# Side-chain replacements in a minibinder against a hydrolase

The target was a hydrolase, or possibly one domain of it, with the sequence: METDYKIIAVDFDGTLCYSNWPDLGAPNKTLIEYLIKEKAAGNKLILWTCRAGQALMDATRWCEDHGVSFDAVNDNLPEIVELYGNNSRKITCDLYIDDRSVYIDAMGNLQGAAL

The starting design was a 66-residue helical minibinder: NIKYKARSIHNKVNLIILQKGDVKAAKEKLKEMLKGFSEKDIKIIKKIAKEKFKEMGMEEYFEKLN

Predicted starting complex, target first:
Amino acid sequence: METDYKIIAVDFDGTLCYSNWPDLGAPNKTLIEYLIKEKAAGNKLILWTCRAGQALMDATRWCEDHGVSFDAVNDNLPEIVELYGNNSRKITCDLYIDDRSVYIDAMGNLQGAAL
Amino acid sequence: NIKYKARSIHNKVNLIILQKGDVKAAKEKLKEMLKGFSEKDIKIIKKIAKEKFKEMGMEEYFEKLN
């Protein structure tokens, strides 16, 4: 990517917060500390969640209470939109963090959570 | 150009609402960022912002900003 910083997109439910919808739950302390360090190093955070409305506000306030502030929510960073001249639905970032993810390793095989 | 500036304005105002819950501060920030724009450009900016707030289920907060 053409930026001097990393962009990290992170999910809320089951990732940052071990929620049981509609209830909030325990924080993923390891992930929270990682994200705090990344932001302090000058990197950018995007919250990428299926939440909307009040449920979205509940999630962002919960994150603030745990020291995590985002540079964008469910959207690309404005500078990325300006760089490419459009705003794709897929979030442009260097890293996706989600409990419901599978990735393709260097050999072309599926890797990730055993679900 | 105006679309890109509208996106940045929306992002900053939206974060205040989402992370601070402070509609008054968000309204003040919007007023500050709109300084120097024509009435025509302000209408374009607000139209783009309204659509984005609606997508997030936050349209009621956009109405409070007006």
């Amino acid at each position: 990517m053409e930026t001097d910083y990393k962009i990290i997109a992170v999910d809320f439910d089951g990732t940052l917060c071990y929620s049981n919808w509609p209830d909030l739950g325990a924080p993923n302390k390891t992930l929270i500390e990682y994200l705090i360090k990344e932001k302090a190093a000058g990197n950018k955070l995007i919250l990428w969640t299926c939440r909307a409305g009040q449920a979205l506000m509940d999630a962002t306030r919960w994150c603030e209470d745990h020291g995590v502030s985002f540079d964008a929510v469910n959207d690309n960073l404005p500078e990325i939109v300006e760089l490419y001249g459009n705003n794709s639905r897929k979030i442009t970032c260097d890293l996706y963090i989600d409990d419901r993810s599978v990735y393709i390793d260097a050999m072309g095989n599926l890797q990730g959570a055993a679900l | 150009n105006i679309k890109y500036k509208a996106r940045s304005i929306h992002n900053k105002v939206n974060l205040i609402i989402l992370q601070k819950g402070d509609v008054k501060a968000a309204k003040e920030k919007l007023k500050e960022m709109l300084k120097g724009f024509s009435e025509k450009d302000i209408k374009i900016i607000k139209k783009i912002a309204k659509e984005k707030f609606k997508e997030m289920g936050m349209e009621e907060y956009f109405e409070k900003l007006n």

The site on the target comprised a helical face bearing L56, M57, T60 and E64, a loop from V68 to D75, and a further helix bearing P78, V81 and E82. Binder helix 1 ran across all three. Its L18 packed against target L56, M57, T60 and V73, while its N11 and Q19 hydrogen-bonded to the backbone of target D71 and F70. Binder K20 and K52 formed salt bridges with target E64 and D75, respectively.

All structures and binding outcomes described here were computed, not measured. Each mutant was built on, and compared with, the best design so far, called the baseline.

## K40→E

K40→E was expected to make a stronger binder, and it became the baseline. Neither residue at this helix 3 position touched the target steadily. Elsewhere, binder R7 gained packing against target N87, and binder M58 lost its packing against target G53 and M57. These shifts did not clearly explain the gain.

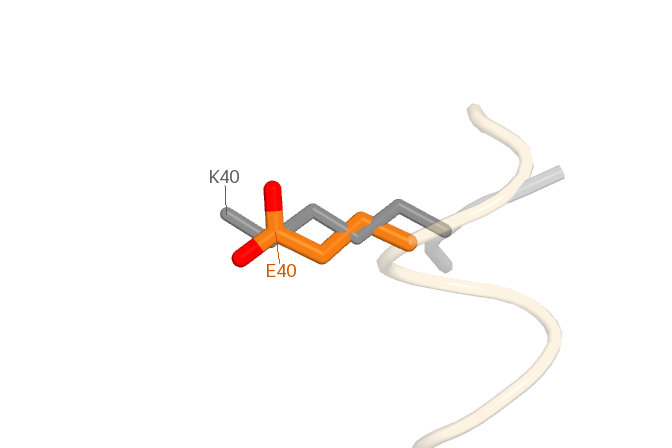
K40→E, with no target residue near enough to draw; close-ups show the old side chain in gray, the new in orange and target residues in blue. In every panel, a dashed line is a polar contact in that particular model; the text goes by what most predictions agree on, which may be fewer bonds.

## N11→R + K52→F

Predicted binding was far weaker with N11→R + K52→F, and no reliable bound arrangement emerged. Binder N11 had bonded to the backbone of target D71, and K52 had paired with target D75. Arginine may have been too long for the first role, and phenylalanine lacked the charge for the second.

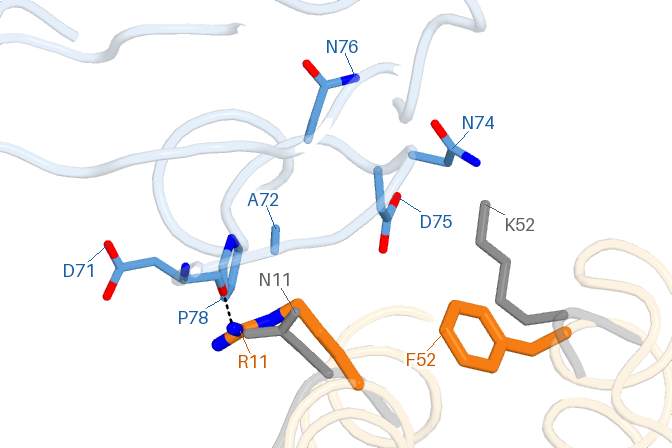
N11→R + K52→F beside target D71, A72, D75 and P78.

## R7→N + L18→M + K20→R

The R7→N + L18→M + K20→R mutant was expected to be a weaker binder. Binder N7 only grazed target N87, where arginine had packed. M18 kept target L56, M57 and T60 but lost V73 and the backbone hydrogen bond to T60, and R20 gave up the salt bridge to target E64. New contacts from binder Q19 and M58 apparently did not compensate.

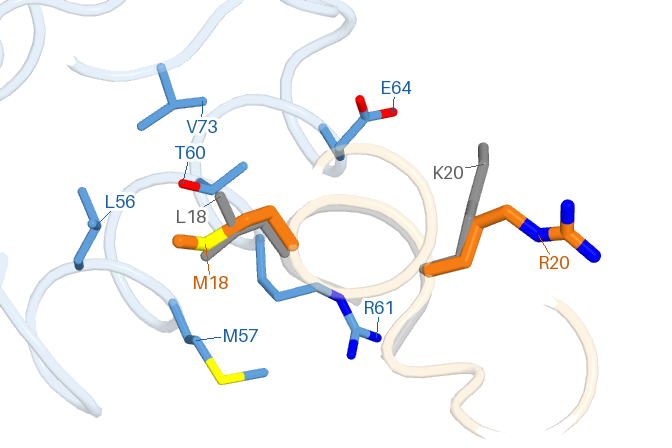
L18→M and K20→R with target L56, M57, T60, E64 and V73.

## L18→S

L18→S alone left predicted binding far weaker, with no dependable model of the complex. Leucine had filled the largely nonpolar patch formed by target L56, M57, T60 and V73. A small, polar serine could cover little of that surface, suggesting that this packing anchored helix 1.

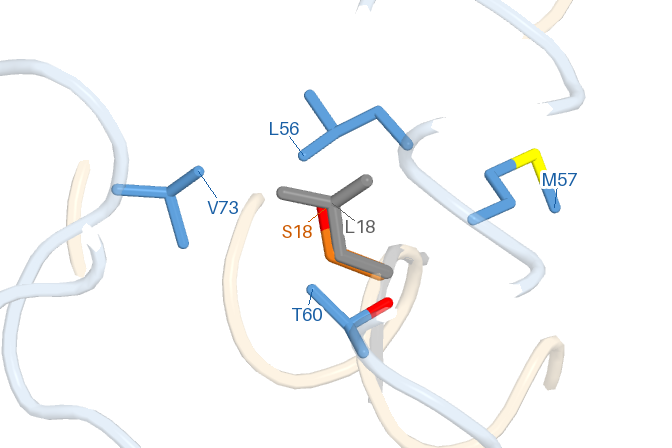
L18→S against target L56, M57, T60 and V73.

## Q19→M + K52→Y

With Q19→M + K52→Y, the design was expected to be a much weaker binder and could not be placed confidently on the target. Methionine lacked the amide suited to binder Q19's hydrogen bond with the backbone of target F70, and tyrosine could not form the salt bridge to target D75. Either loss may have been responsible.

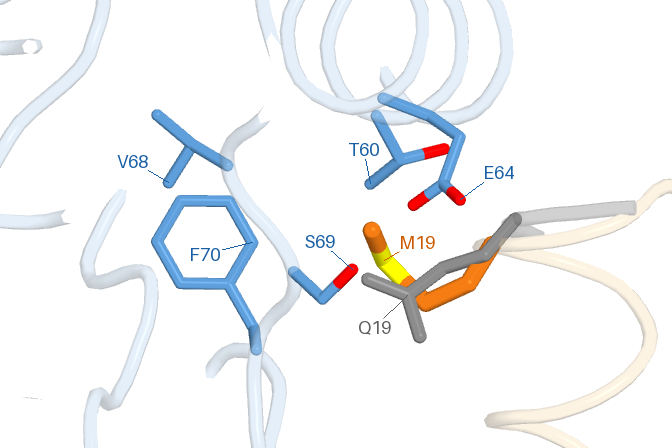
Q19→M near target E64, S69 and F70.

## Y4→R + Q19→E

Y4→R + Q19→E gave far weaker predicted binding. Binder R4 packed against target E82, as tyrosine had. E19 retained the contacts with target S69 and F70, but lost a backbone hydrogen bond to target R61 and brought a negative charge close to target E64. Repulsion was a plausible cause, although the replacements were not separated.

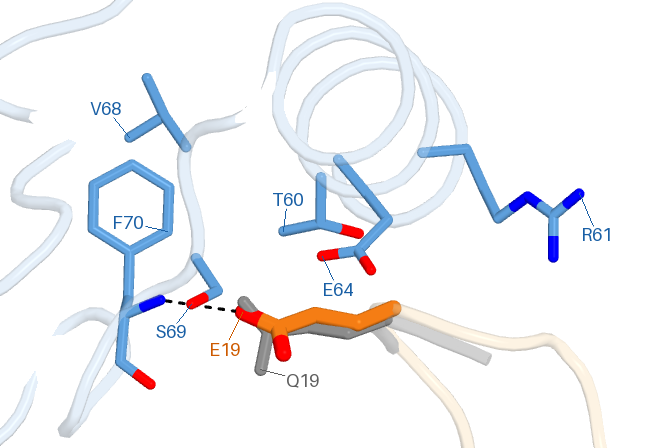
Q19→E among target R61, E64, S69 and F70.

## K52→L + M58→P

Predicted binding was much weaker for K52→L + M58→P, which yielded no trustworthy complex. Leucine removed the charge that had paired with target D75. Binder M58 had only brushed target L56 in this baseline, but proline, lacking a backbone NH, may have disturbed helix 4.

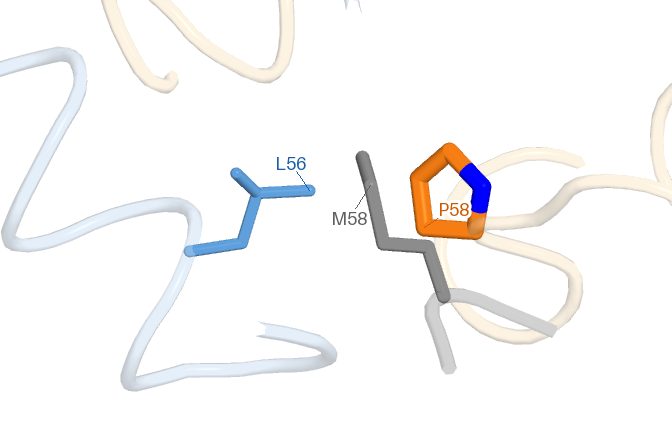
M58→P next to target L56.

## R7→K + L15→I + M58→F

The combination R7→K + L15→I + M58→F was expected to be a far weaker binder, and its position on the target was unresolved. Binder R7 had packed against target N87 and L15 against target D71, while M58 had scarcely made contact. The replacements preserved charge or nonpolar character, so shape may have mattered, but no single cause could be identified.

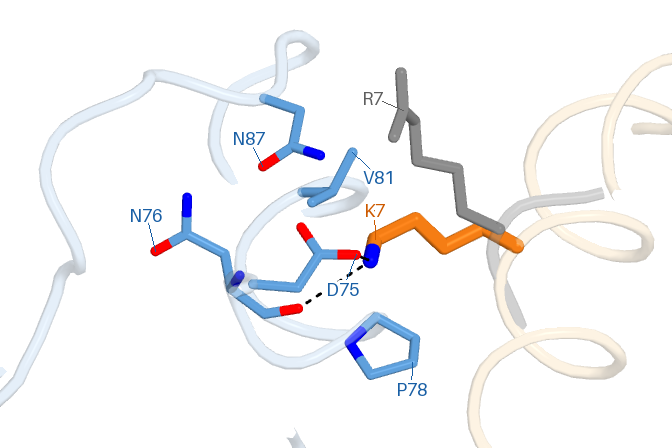
R7→K near target D75, P78, V81 and N87.

## Y4→H + L15→A + L18→W

For Y4→H + L15→A + L18→W, predicted binding was far weaker and no credible binding mode was found. Histidine and alanine shrank binder side chains that had rested on target E82 and D71, respectively. Tryptophan may have been too bulky for leucine's place among target L56, M57, T60 and V73.

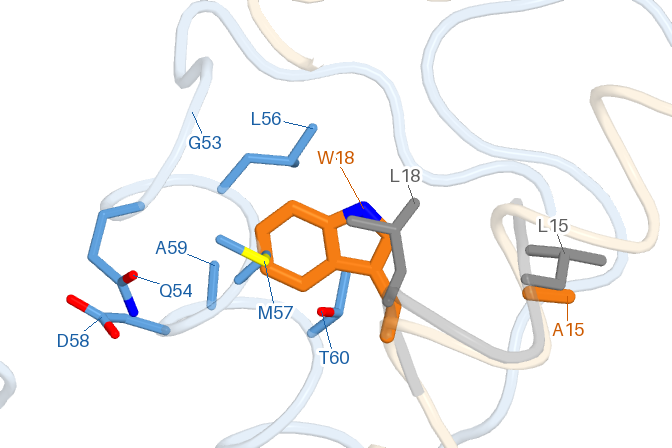
L18→W and L15→A, laid onto the earlier design's pose, with target L56, M57 and T60 among the residues drawn.

## R7→E + N14→I

R7→E + N14→I was expected to yield a stronger binder, and both replacements were carried forward. Where binder R7 had simply packed against target N87, E7 hydrogen-bonded to it and packed against target P78 and V81, despite lying near the like charge of target D75. Binder M58 also regained target M57. Position 14 made no steady contact before or after, though an indirect contribution from isoleucine remained possible.

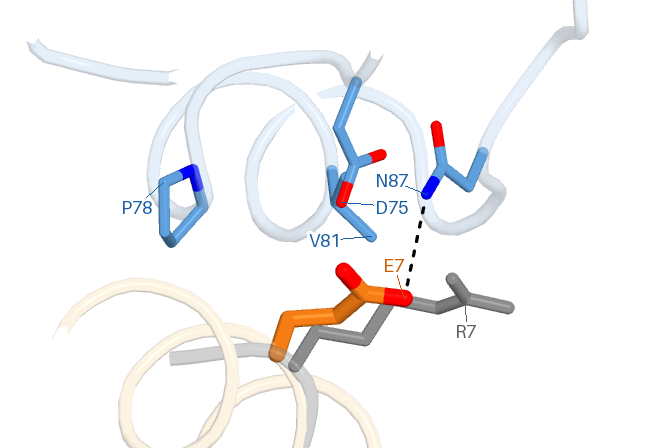
R7→E with target D75, P78, V81 and N87.

## Y4→F + K20→Q + M58→Q

Weaker predicted binding followed Y4→F + K20→Q + M58→Q. Binder F4 preserved the packing on target P78 and E82, and position 20 touched the target only lightly with either residue. The clearer change was in helix 4, where polar Q58 lost methionine's packing on target G53 and M57. Binder L18 also lost target M57, and binder M56 its backbone hydrogen bond to target G53, suggesting that this end of the interface had loosened.

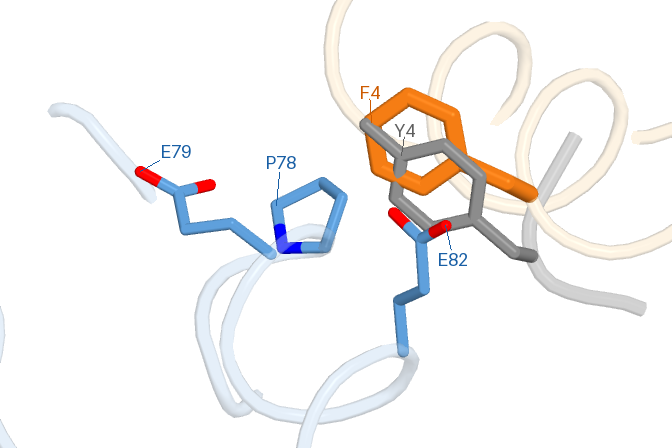
Y4→F beside target P78, E79 and E82.

## E7→D

The E7→D mutant was expected to be a weaker binder. Aspartate kept the charge but was shorter by one methylene, and it barely reached target P78, V81 and N87. The hydrogen bond to N87 disappeared, as did binder M58's packing on target M57. Negative charge alone therefore seemed insufficient at position 7, and reach appeared to matter.

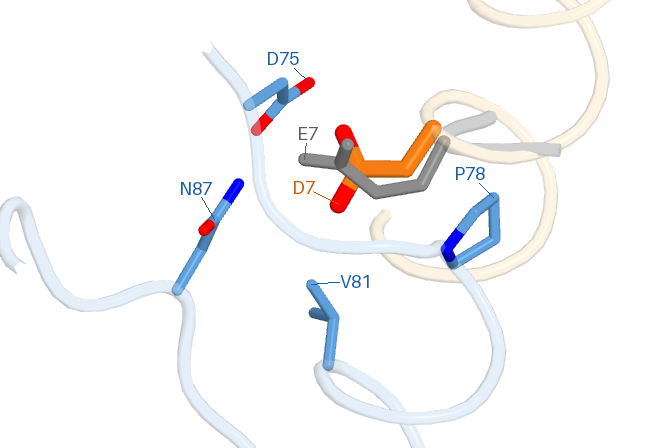
E7→D facing target D75, P78, V81 and N87.

## N11→W

N11→W made predicted binding far weaker. The tryptophan packed against target A72, V73 and D75 and hydrogen-bonded to D75, but asparagine's bond to the backbone of target D71 was gone. Binder L18 also lost target M57 and V73. The large ring probably gained its contacts at the expense of the seating of helix 1.

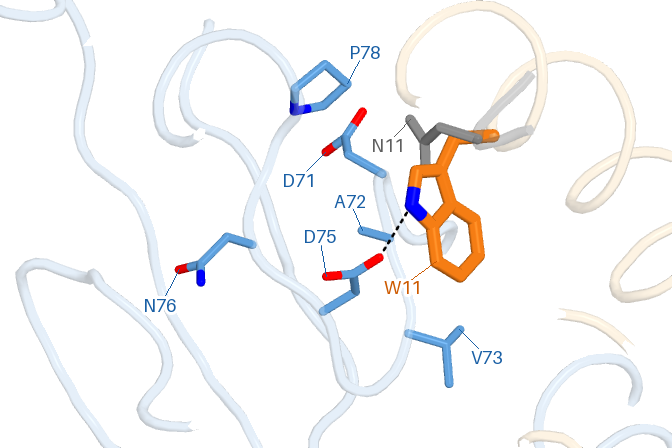
N11→W along target D71, A72, V73, D75 and P78.

## S8→V + E39→K + A49→I

Predicted binding was stronger with S8→V + E39→K + A49→I, and all three entered the baseline. Binder V8 only skimmed target P78, against which serine had packed, and helix 3 positions 39 and 49 had no steady target contact before or after. The contacts did not account for the gain, which may have arisen within the binder's own fold.

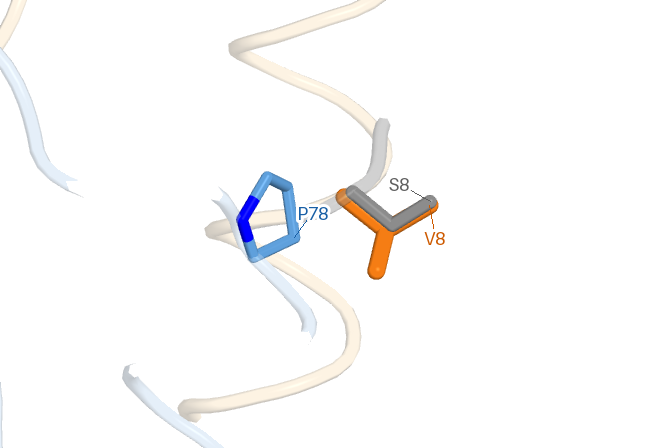
S8→V beside target P78.

## L18→I

With L18→I, the design was expected to be a far weaker binder. Isoleucine retained target M57, T60 and V73 and the backbone hydrogen bond to T60, but no longer packed against target L56. Because the two residues are isomers, the result pointed to shape: branching nearer the backbone probably suited both the patch and the helix less well.

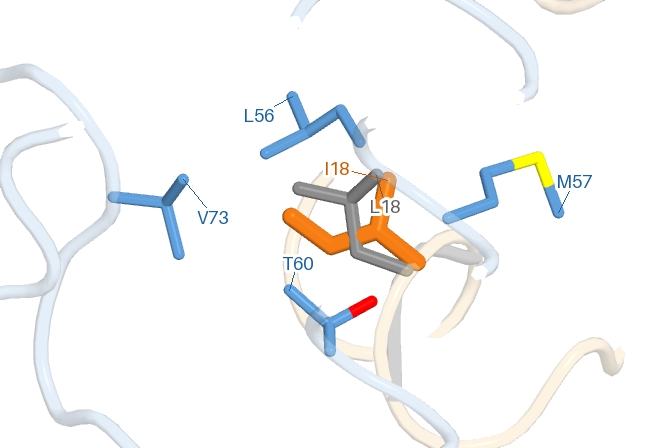
L18→I against target L56, M57, T60 and V73.

## L15→I + K20→R + G57→Q

L15→I + K20→R + G57→Q resulted in weaker predicted binding. Packing at binder position 15 moved from target D71 to A72, and Q57, in a binder loop, packed against target A52, which glycine had hardly touched. R20, however, lost lysine's salt bridge to target E64, and binder Y4 lost a hydrogen bond to target E82. The polar losses may have outweighed the added packing.

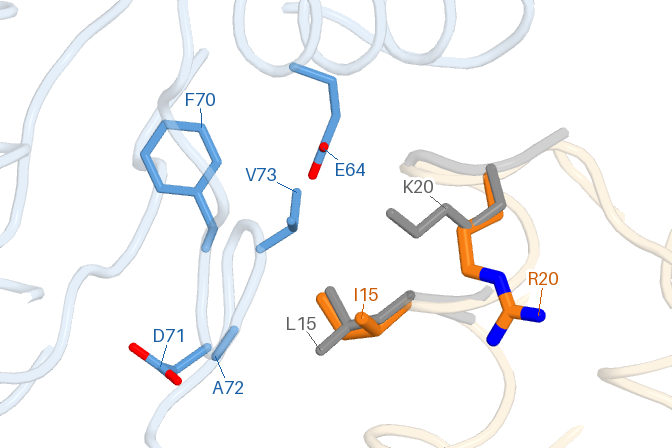
L15→I and K20→R with target E64, F70, D71 and A72.

## N11→D + I17→M + L18→I

The N11→D + I17→M + L18→I mutant was expected to be a much weaker binder, and it had no well-defined position on the target. Aspartate lacked the side-chain NH₂ that could donate to the backbone of target D71, and added negative charge beside an acidic loop. Binder I17 had only grazed target M57. Since L18→I had been very costly alone, the other replacements could not be judged.

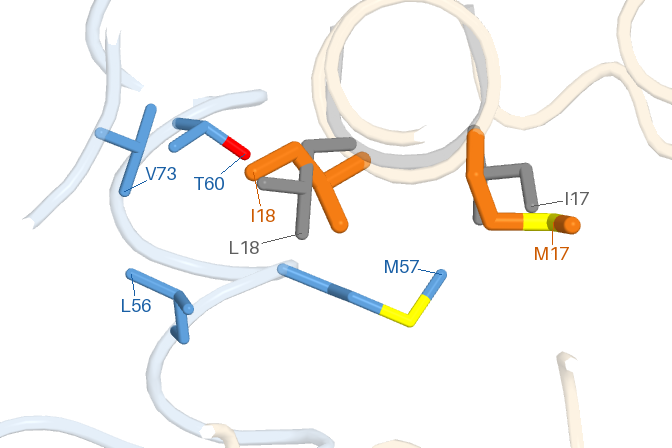
L18→I and I17→M near target L56, M57, T60 and V73.

## Y4→N

Y4→N left predicted binding essentially unchanged, and the baseline was retained. Asparagine still packed against target E82, but lost tyrosine's hydrogen bond to it and its packing on target P78. The aromatic ring at this end of helix 1 therefore seemed dispensable.

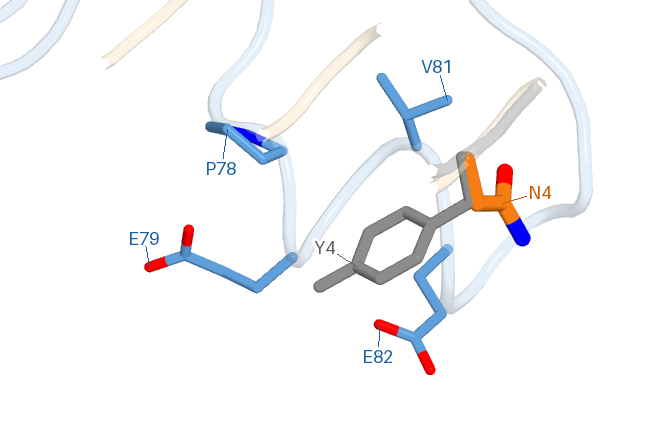
Y4→N beside target P78, V81 and E82.

## N11→W + M58→I

Predicted binding was far weaker for N11→W + M58→I. Binder I58 preserved methionine's packing on target G53 and M57. W11 spread over target A72, V73, D75 and P78 without bonding to the D71 backbone, while binder E7 and Y4 lost their hydrogen bonds to target N87 and E82. Given its earlier effect alone, tryptophan was the likelier cause.

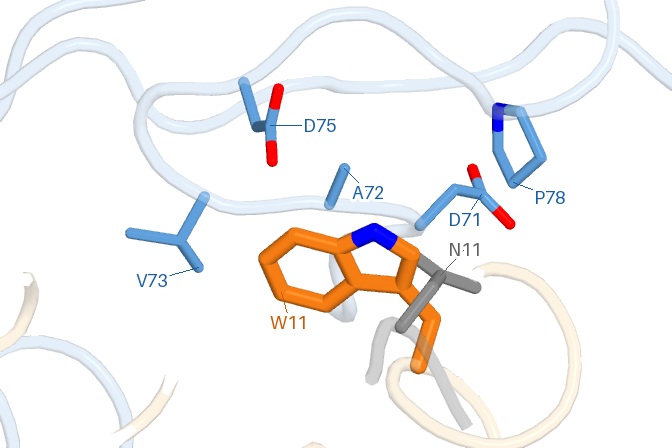
N11→W with target D71, A72, V73, D75 and P78.

## The resulting design

The best design carried R7→E + S8→V + N14→I + E39→K + K40→E + A49→I. Its interface was modelled with confidence, and it was expected to be a far stronger binder than the starting design.

Its sequence was: NIKYKAEVIHNKVILIILQKGDVKAAKEKLKEMLKGFSKEDIKIIKKIIKEKFKEMGMEEYFEKLN

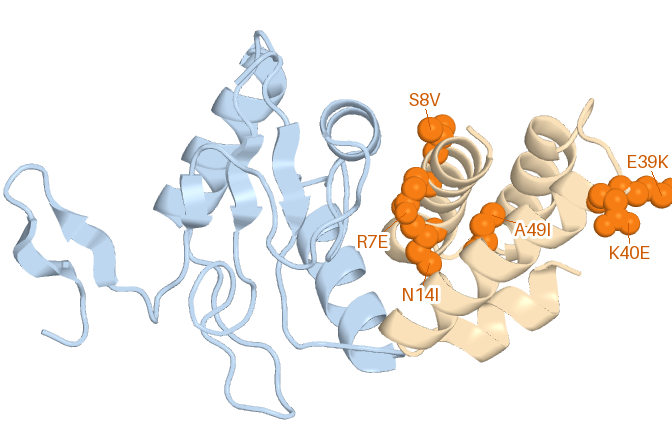
The final complex, with the target in pale blue, the binder in pale orange and the side chains that differ from the start as orange spheres.

## What the target wants from a binder

The predictions favored a closely fitted helix 1, with the clearest evidence at binder positions 18, 11 and 7. Leucine at 18 suited the patch of target L56, M57, T60 and V73, where both serine and isoleucine were very costly. Asparagine at 11 supplied a compact hydrogen-bond donor for the backbone of target D71, which tryptophan's broader packing did not replace. Glutamate at 7 reached target N87, whereas aspartate fell short.

Other preferences rested on combined replacements and were less certain. The predictions favored a neutral glutamine at binder position 19 for the backbone of target F70, leucine at 15 against target D71, and lysines at 20 and 52 for target E64 and D75. Binder M56, M58 and Y61 completed the nonpolar packing around target L56, M57 and V73. Position 4 tolerated a smaller polar residue, and some gains came with replacements outside the interface that the contacts left unexplained.

The changes to avoid, on these predictions, were altering the size or branching of binder L18, adding bulk at 11, shortening E7 and, more tentatively, placing an acid at 19, removing either salt-bridging lysine or putting a polar residue or proline at 58.